Mutational analysis of a minibinder against a Serratia OmpR/PhoB-type domain-containing protein

The starting design is a 74-residue minibinder that lies against its target, an OmpR/PhoB-type domain-containing protein from Serratia, using mainly its third strand and first helix. All structures and binding outcomes described here are computed, and none rests on a measured affinity.

Target sequence: MGKRTLHGYRIGCDIYVDIRHKCLVYKVSDKDKEASGIKVVHLRKTMMQLLIYILDNAQQHIIQDEDIMLNVWDAQGLCSSRQRLWQVINTLTQKLCAFGIPAHFIVRVRAQGYIVDKEIITLIYGEKM

Starting binder sequence: MIKLEESGGETTLTIQLPDGTKFRIEGPGIDKSLRIFLAIALLLSIRDNIKDEKLLEYARNELAKFMEKIEKEQ

Co-folded model of the target and the binder:
Amino acid sequence: MGKRTLHGYRIGCDIYVDIRHKCLVYKVSDKDKEASGIKVVHLRKTMMQLLIYILDNAQQHIIQDEDIMLNVWDAQGLCSSRQRLWQVINTLTQKLCAFGIPAHFIVRVRAQGYIVDKEIITLIYGEKM
Amino acid sequence: MIKLEESGGETTLTIQLPDGTKFRIEGPGIDKSLRIFLAIALLLSIRDNIKDEKLLEYARNELAKFMEKIEKEQ
Repeated sequence: MGKRTLHGYRIGCDIYVDIRHKCLVYKVSDKDKEASGIKVVHLRKTMMQLLIYILDNAQQHIIQDEDIMLNVWDAQGLCSSRQRLWQVINTLTQKLCAFGIPAHFIVRVRAQGYIVDKEIITLIYGEKM
Repeated sequence: MIKLEESGGETTLTIQLPDGTKFRIEGPGIDKSLRIFLAIALLLSIRDNIKDEKLLEYARNELAKFMEKIEKEQ
């Protein structure tokens, strides 16, 4: 019976999302340039919380708009709307695409919510001993 | 000391600090990018739990050497 703690998620091969530090780590693999490296990106707080919520709920068929707004905005004392959710999802999708993640990683289902490609998400656990 | 274990479709990275404290991180998969991300996650975990600057410098140096070695395996 391990005391493993979920530390984060890997998205595809090139992105790591750390839950506690609310950061995204990206591995640059541009073959056109000799330099490769690791970039750490800090998304805005709400966008980062949205990403983590979606990753944590990727096993659901459709992640409902109402559940996202409740857990990402309302639980933080923020005003929410489907329009604001849509705007943040679009920006997040654009940022992830810049890091090589397909645009269909998060897909809108009209009037309901979003579907996430759970097949490219892996869980990373840690423990202090 | 850093110990890398890749078996059963999983990768585990363990570090033991000079004071005997151990940290472990793991994830499914066996590939180069996973090794790098586990090292980064391990360093972040150590920074959260260790305040001794000498232990932090030890961990930083060991993990940096590990990641540099992995990058050269191309």

Binder strand 3 pairs with the target's C-terminal strand, with backbone hydrogen bonds from K22, R24 and E26 to target M129, E127 and Y125, respectively. Binder helix 1 crosses the neighboring sheet, placing F37, I40, A41 and L44 on a surface that includes target Y16, D18 and V25. Salt bridges join binder E26 to target R4, D31 to R10, D48 to R20 and E71 to K27. Each trial mutates the incumbent, the best design so far, and is compared with it.

Trial 1. R24L is computed to be strongly unfavorable. In the incumbent, R24 on strand 3 hydrogen-bonds through its backbone to target E127 and rests against M129. The variant cannot be placed on the target with confidence. Leucine retains the backbone groups, so the loss may reflect a need for a long, positively charged side chain near the acidic E127.

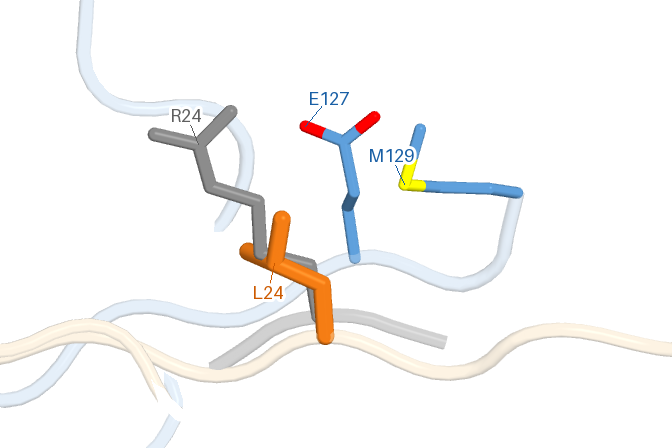
R24L is shown with target E127 and M129, with the old side chain in gray, the new one in orange and target residues in blue, as in all close-ups. Dashes in these pictures mark polar contacts in a single prediction; some don't hold up in repeat predictions, and the text doesn't count them.

Trial 2. R24K+L38A is also computed to be highly unfavorable. The incumbent's R24 lies along target E127 and M129, while L38 in helix 1 meets target I124. No reliable complex emerges for the variant. Lysine preserves the charge but lacks arginine's flat guanidinium group, and alanine removes most of a hydrophobic contact. Either change could be responsible.

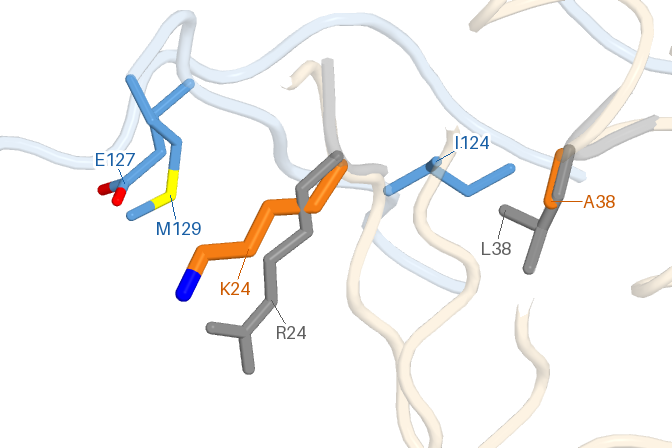
R24K+L38A is shown with target I124, E127 and M129.

Trial 3. For D31Y, the computed effect is very unfavorable. D31, in the loop before helix 1, forms a salt bridge with target R10. Tyrosine replaces that compact negative charge with a bulky neutral ring, which plausibly explains why the binder's position becomes uncertain.

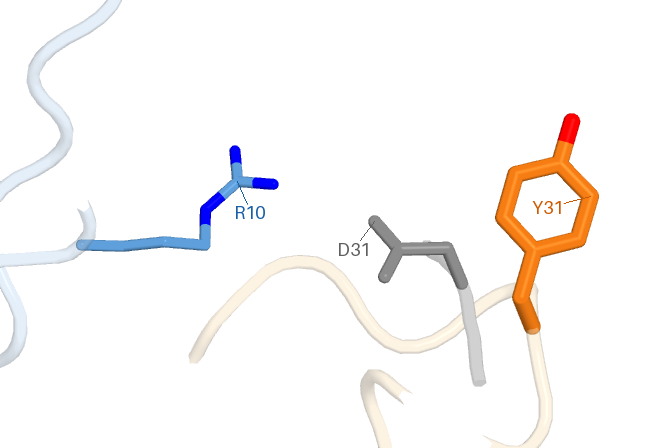
D31Y is shown with target R10.

Trial 4. E71D is computed to be favorable and becomes the incumbent. This helix 2 position forms a salt bridge with target K27 both before and after the mutation. Elsewhere, binder S33 gains contact with target C13 and F37 with Y26, while I36 loses contact with target I38. The shorter acid may let the binder settle differently, although the contacts offer no clear cause for the gain.

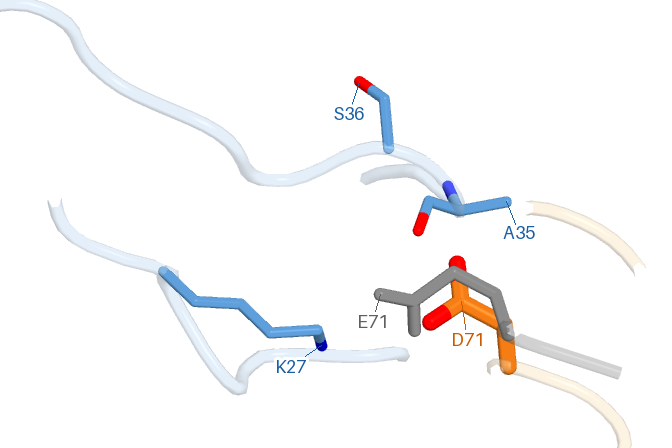
E71D is shown with target K27, A35 and S36.

Trial 5. A41V proves strongly unfavorable in the computation. A41 in helix 1 sits against target Y16, and the valine variant has no well-defined binding mode. The likely reason is crowding: a branched side chain may hold the helix away from the sheet where a methyl group lets it approach. Valine is also less suited to a helix than alanine.

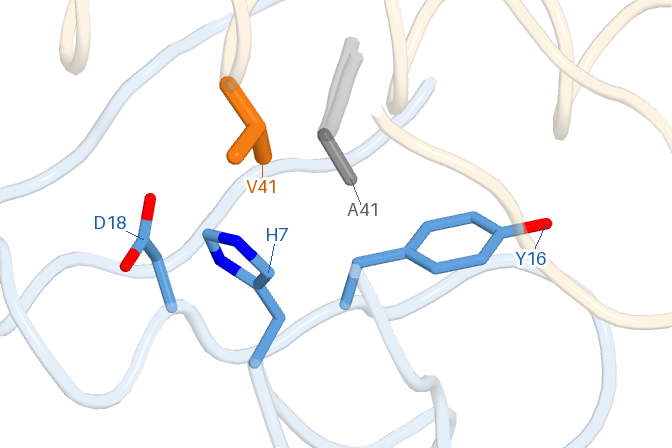
A41V is shown with target H7, Y16 and D18.

Trial 6. L34F has a large unfavorable computed effect. L34, early in helix 1, lies against target R10, which also pairs with binder D31. With phenylalanine, the prediction does not settle on a dependable arrangement. Aromatic rings can stack on arginine, but this site may lack room for a rigid ring.

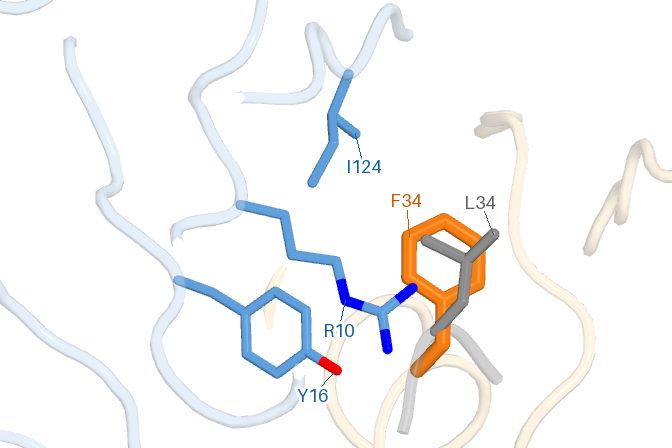
L34F is shown with target R10, Y16 and I124.

Trial 7. D31W+I40R is computed to be markedly unfavorable. Before the change, D31 pairs with target R10, and I40 in helix 1 covers target V25 and I38. Afterward, the complex is too uncertain to assign contacts. Tryptophan removes the charge at position 31, as tyrosine does, and arginine brings a charge to a hydrophobic patch. Both are plausible liabilities, and their effects cannot be separated.

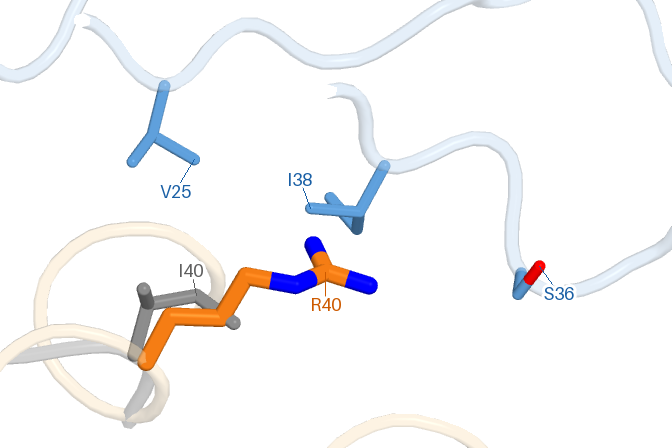
I40R is shown with target V25, S36 and I38, with the variant laid onto the earlier design's pose.

Trial 8. The strand 3 pair T21E+E26S is computed to be unfavorable. T21 only grazes target K128, and E21 makes no lasting contact despite its complementary charge. S26 keeps the backbone hydrogen bond to target Y125 but loses both the packing against that residue and the salt bridge to R4, which now pairs with binder E10. Reduced packing or serine's weaker strand preference may contribute, but T21E could also carry the cost.

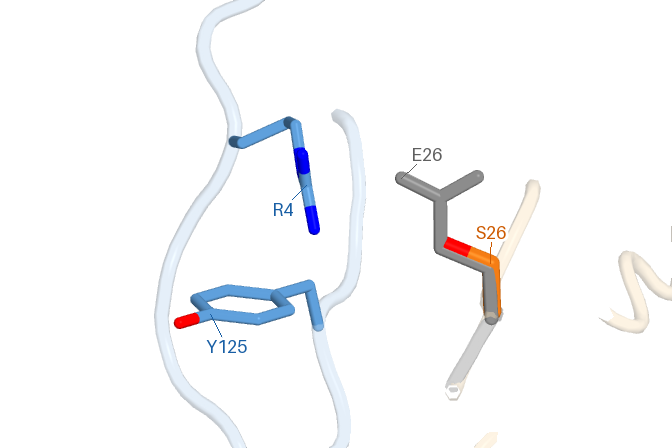
E26S is shown with target R4 and Y125.

Trial 9. With F23E, computed binding shifts sharply in the unfavorable direction. F23 on strand 3 lies against target K128. Glutamate could in principle pair with that lysine, yet no trustworthy placement results. The ring probably supplies nonpolar packing, against the lysine's hydrocarbon stem or within the binder, that a charge cannot replace.

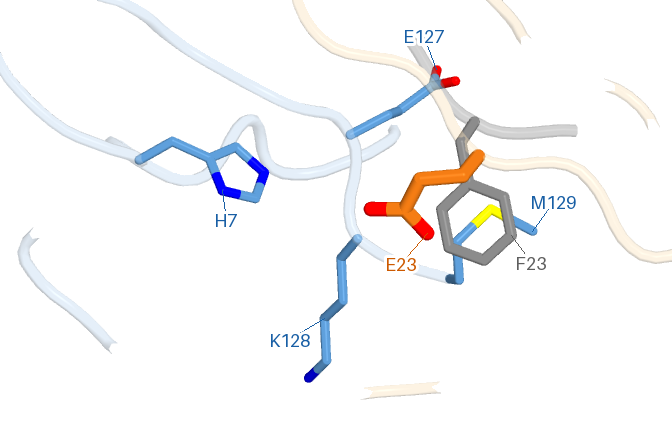
F23E is shown with target H7, E127, K128 and M129.

Trial 10. F23T+D48E is computed to be very unfavorable. In the incumbent, F23 contacts target K128, while D48 in helix 1 forms a salt bridge with target R20 and a hydrogen bond with H21. The variant's orientation on the target is unresolved. Loss of the ring at position 23 would be consistent with trial 9, but the longer acid at position 48 may also fit poorly.

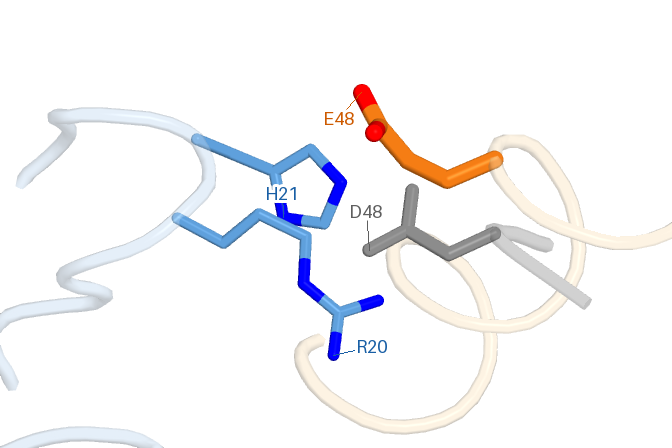
D48E is shown with target R20 and H21.

Trial 11. F37I is computed to be strongly favorable and is carried forward with E71D. In helix 1, F37 spreads over target R10, D14, I15, Y16, V25 and Y26, whereas I37 touches only R10, D14 and Y16. Binder S33 exchanges its hydrogen bonds to target R10 and the C13 backbone for one to D14. The gain therefore comes with a smaller footprint at this position. One interpretation is that the ring crowds the site and isoleucine lets the helix seat more comfortably.

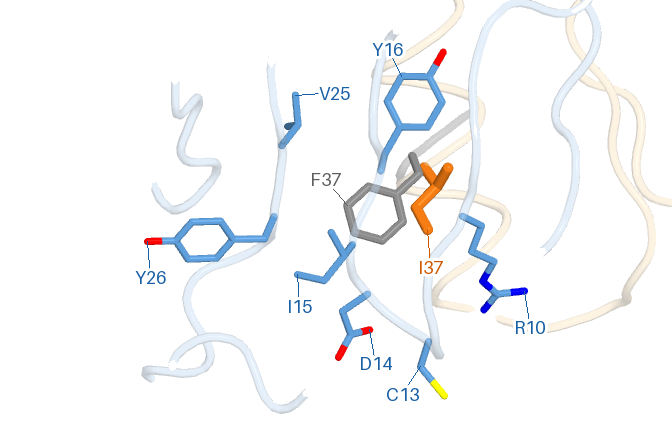
F37I is shown with target R10, C13, D14, I15, Y16, V25 and Y26.

Trial 12. L44M+S45M gives a favorable computed result, and both mutations join the incumbent. In helix 1, M44 keeps leucine's contacts with target D18 and H21 and adds V25. S45 scarcely reaches target H7, whereas M45 packs against H7, G126 and E127. Binder I25 loses its contact with H7, I37 gains target I15, and S33 returns from D14 to its earlier hydrogen-bond partners. Flexible methionines probably fill space between the helix and the target, though neither is tested alone.

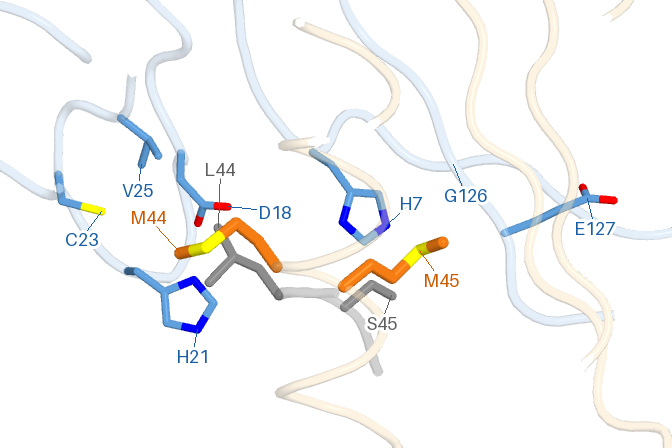
L44M+S45M is shown with target H7, D18, H21, C23, V25, G126 and E127.

Trial 13. E26K+I36P is computed to be unfavorable. K26 retains the backbone hydrogen bond to target Y125 but loses the packing and salt bridge with R4, which again pairs with binder E10. I36 rests on target K27, which P36 hardly touches. Binder M44 gains target Y16, but S33 loses its hydrogen bond to C13 and I37 its contact with I15. Lysine may be repelled by R4, and proline may distort helix 1. The trial does not distinguish these explanations.

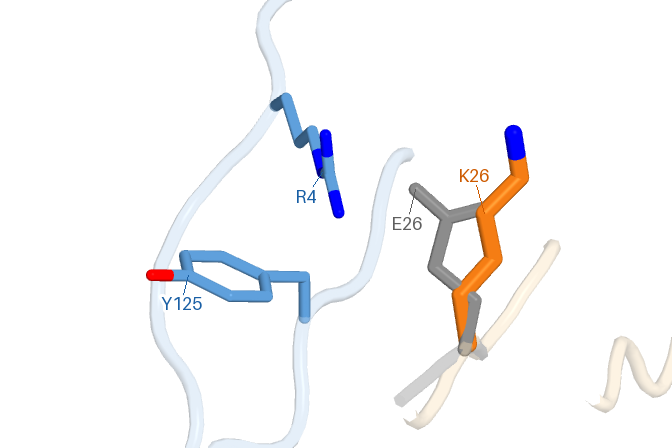
E26K is shown with target R4 and Y125.

Trial 14. S33R is computed to be about neutral, so the incumbent stands. S33, near the start of helix 1, hydrogen-bonds to target R10 and the C13 backbone. R33 gives up those bonds, stays against C13, and gains packing and a salt bridge with D14. The new polar interactions appear to roughly offset the lost ones.

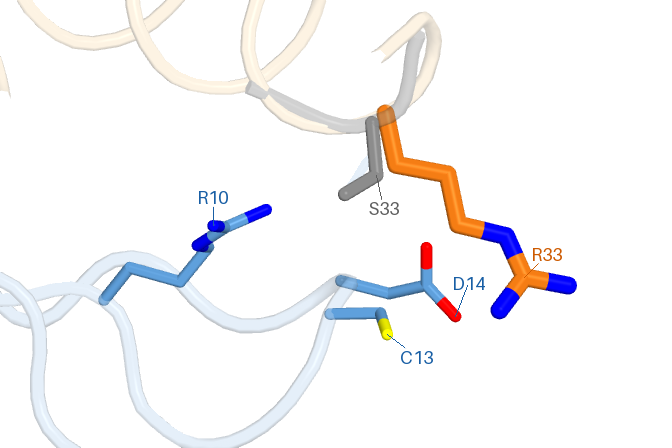
S33R is shown with target R10, C13 and D14.

Trial 15. A64S leaves computed binding essentially unchanged and is not retained. Neither alanine nor serine at this helix 2 position makes a persistent contact with the target, which is consistent with the lack of effect.

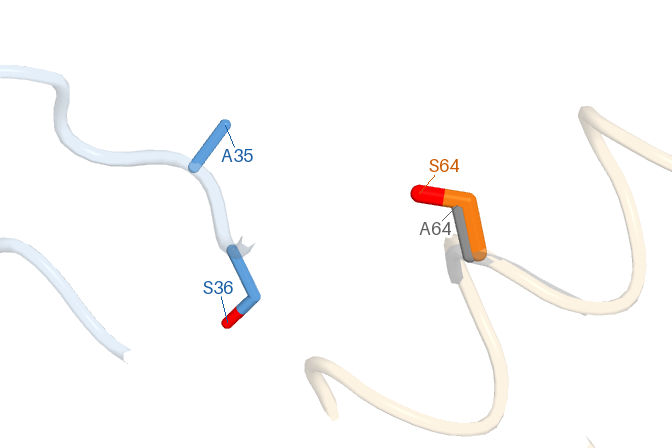
A64S is shown with target A35 and S36.

Trial 16. The computed effect of E26V is neutral, and the incumbent is kept. V26 loses the salt bridge to target R4 but still packs against it, retains the backbone hydrogen bond to Y125 and adds contact with E127. Binder E10 pairs with R4 and L43 reaches target I38, while T21 loses K128 and M45 loses E127. The E26 salt bridge thus seems replaceable, perhaps because valine suits a strand and E10 supplies the charge. Its loss alone is unlikely to explain trials 8 and 13.

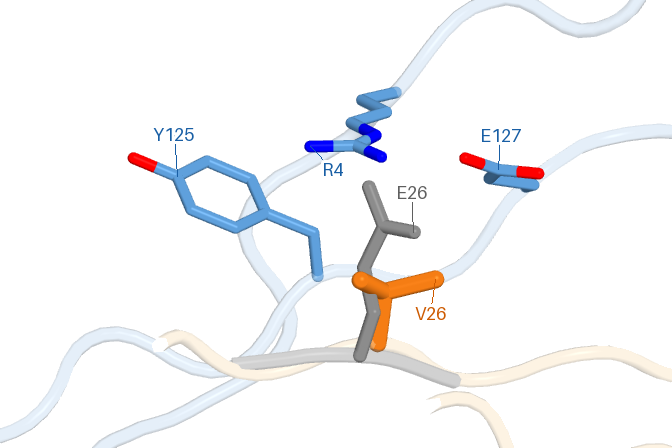
E26V is shown with target R4, Y125 and E127.

The best design overall is the trial 12 variant, F37I+L44M+S45M+E71D. It has a confidently modelled interface and is predicted to bind much more favorably than the starting design.

Final binder sequence: MIKLEESGGETTLTIQLPDGTKFRIEGPGIDKSLRIILAIALLMMIRDNIKDEKLLEYARNELAKFMEKIDKEQ

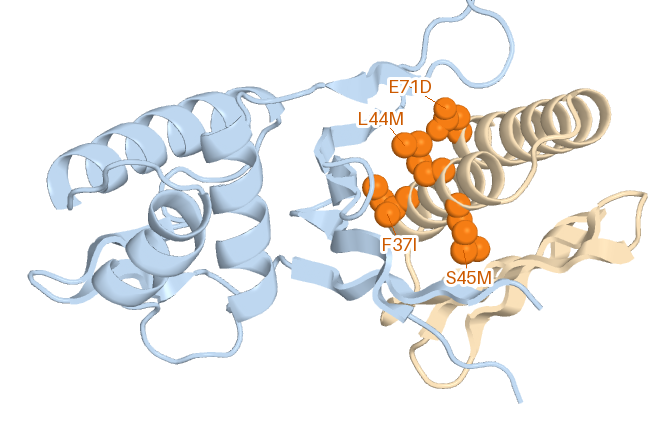
The final complex is shown with the target in pale blue, the binder in pale orange and the side chains that differ from the start as orange spheres.

For this target, the predictions favor a binder strand paired with target Y125 through M129, alongside a closely fitted helix. On the strand, they favor phenylalanine at binder position 23, against target K128, and arginine at 24, which forms a salt bridge with target E127 in the final model. Position 26 accepts glutamate or valine. On helix 1, the preferred side chains are leucine at 34, isoleucine at 37, alanine at 41 against target Y16, and methionines at 44 and 45 taken together. Binder L38 and I40 supply further hydrophobic packing, though neither is varied alone. Aspartates at 31, 48 and 71 complement target R10, R20 and K27, while position 33 tolerates serine or arginine and position 64 alanine or serine. The predictions argue against aromatic rings at 31, 34 and 37, valine at 41, glutamate at 23 and leucine at 24. Arginine at 40 and proline at 36 also warrant caution, but are tested only alongside other mutations.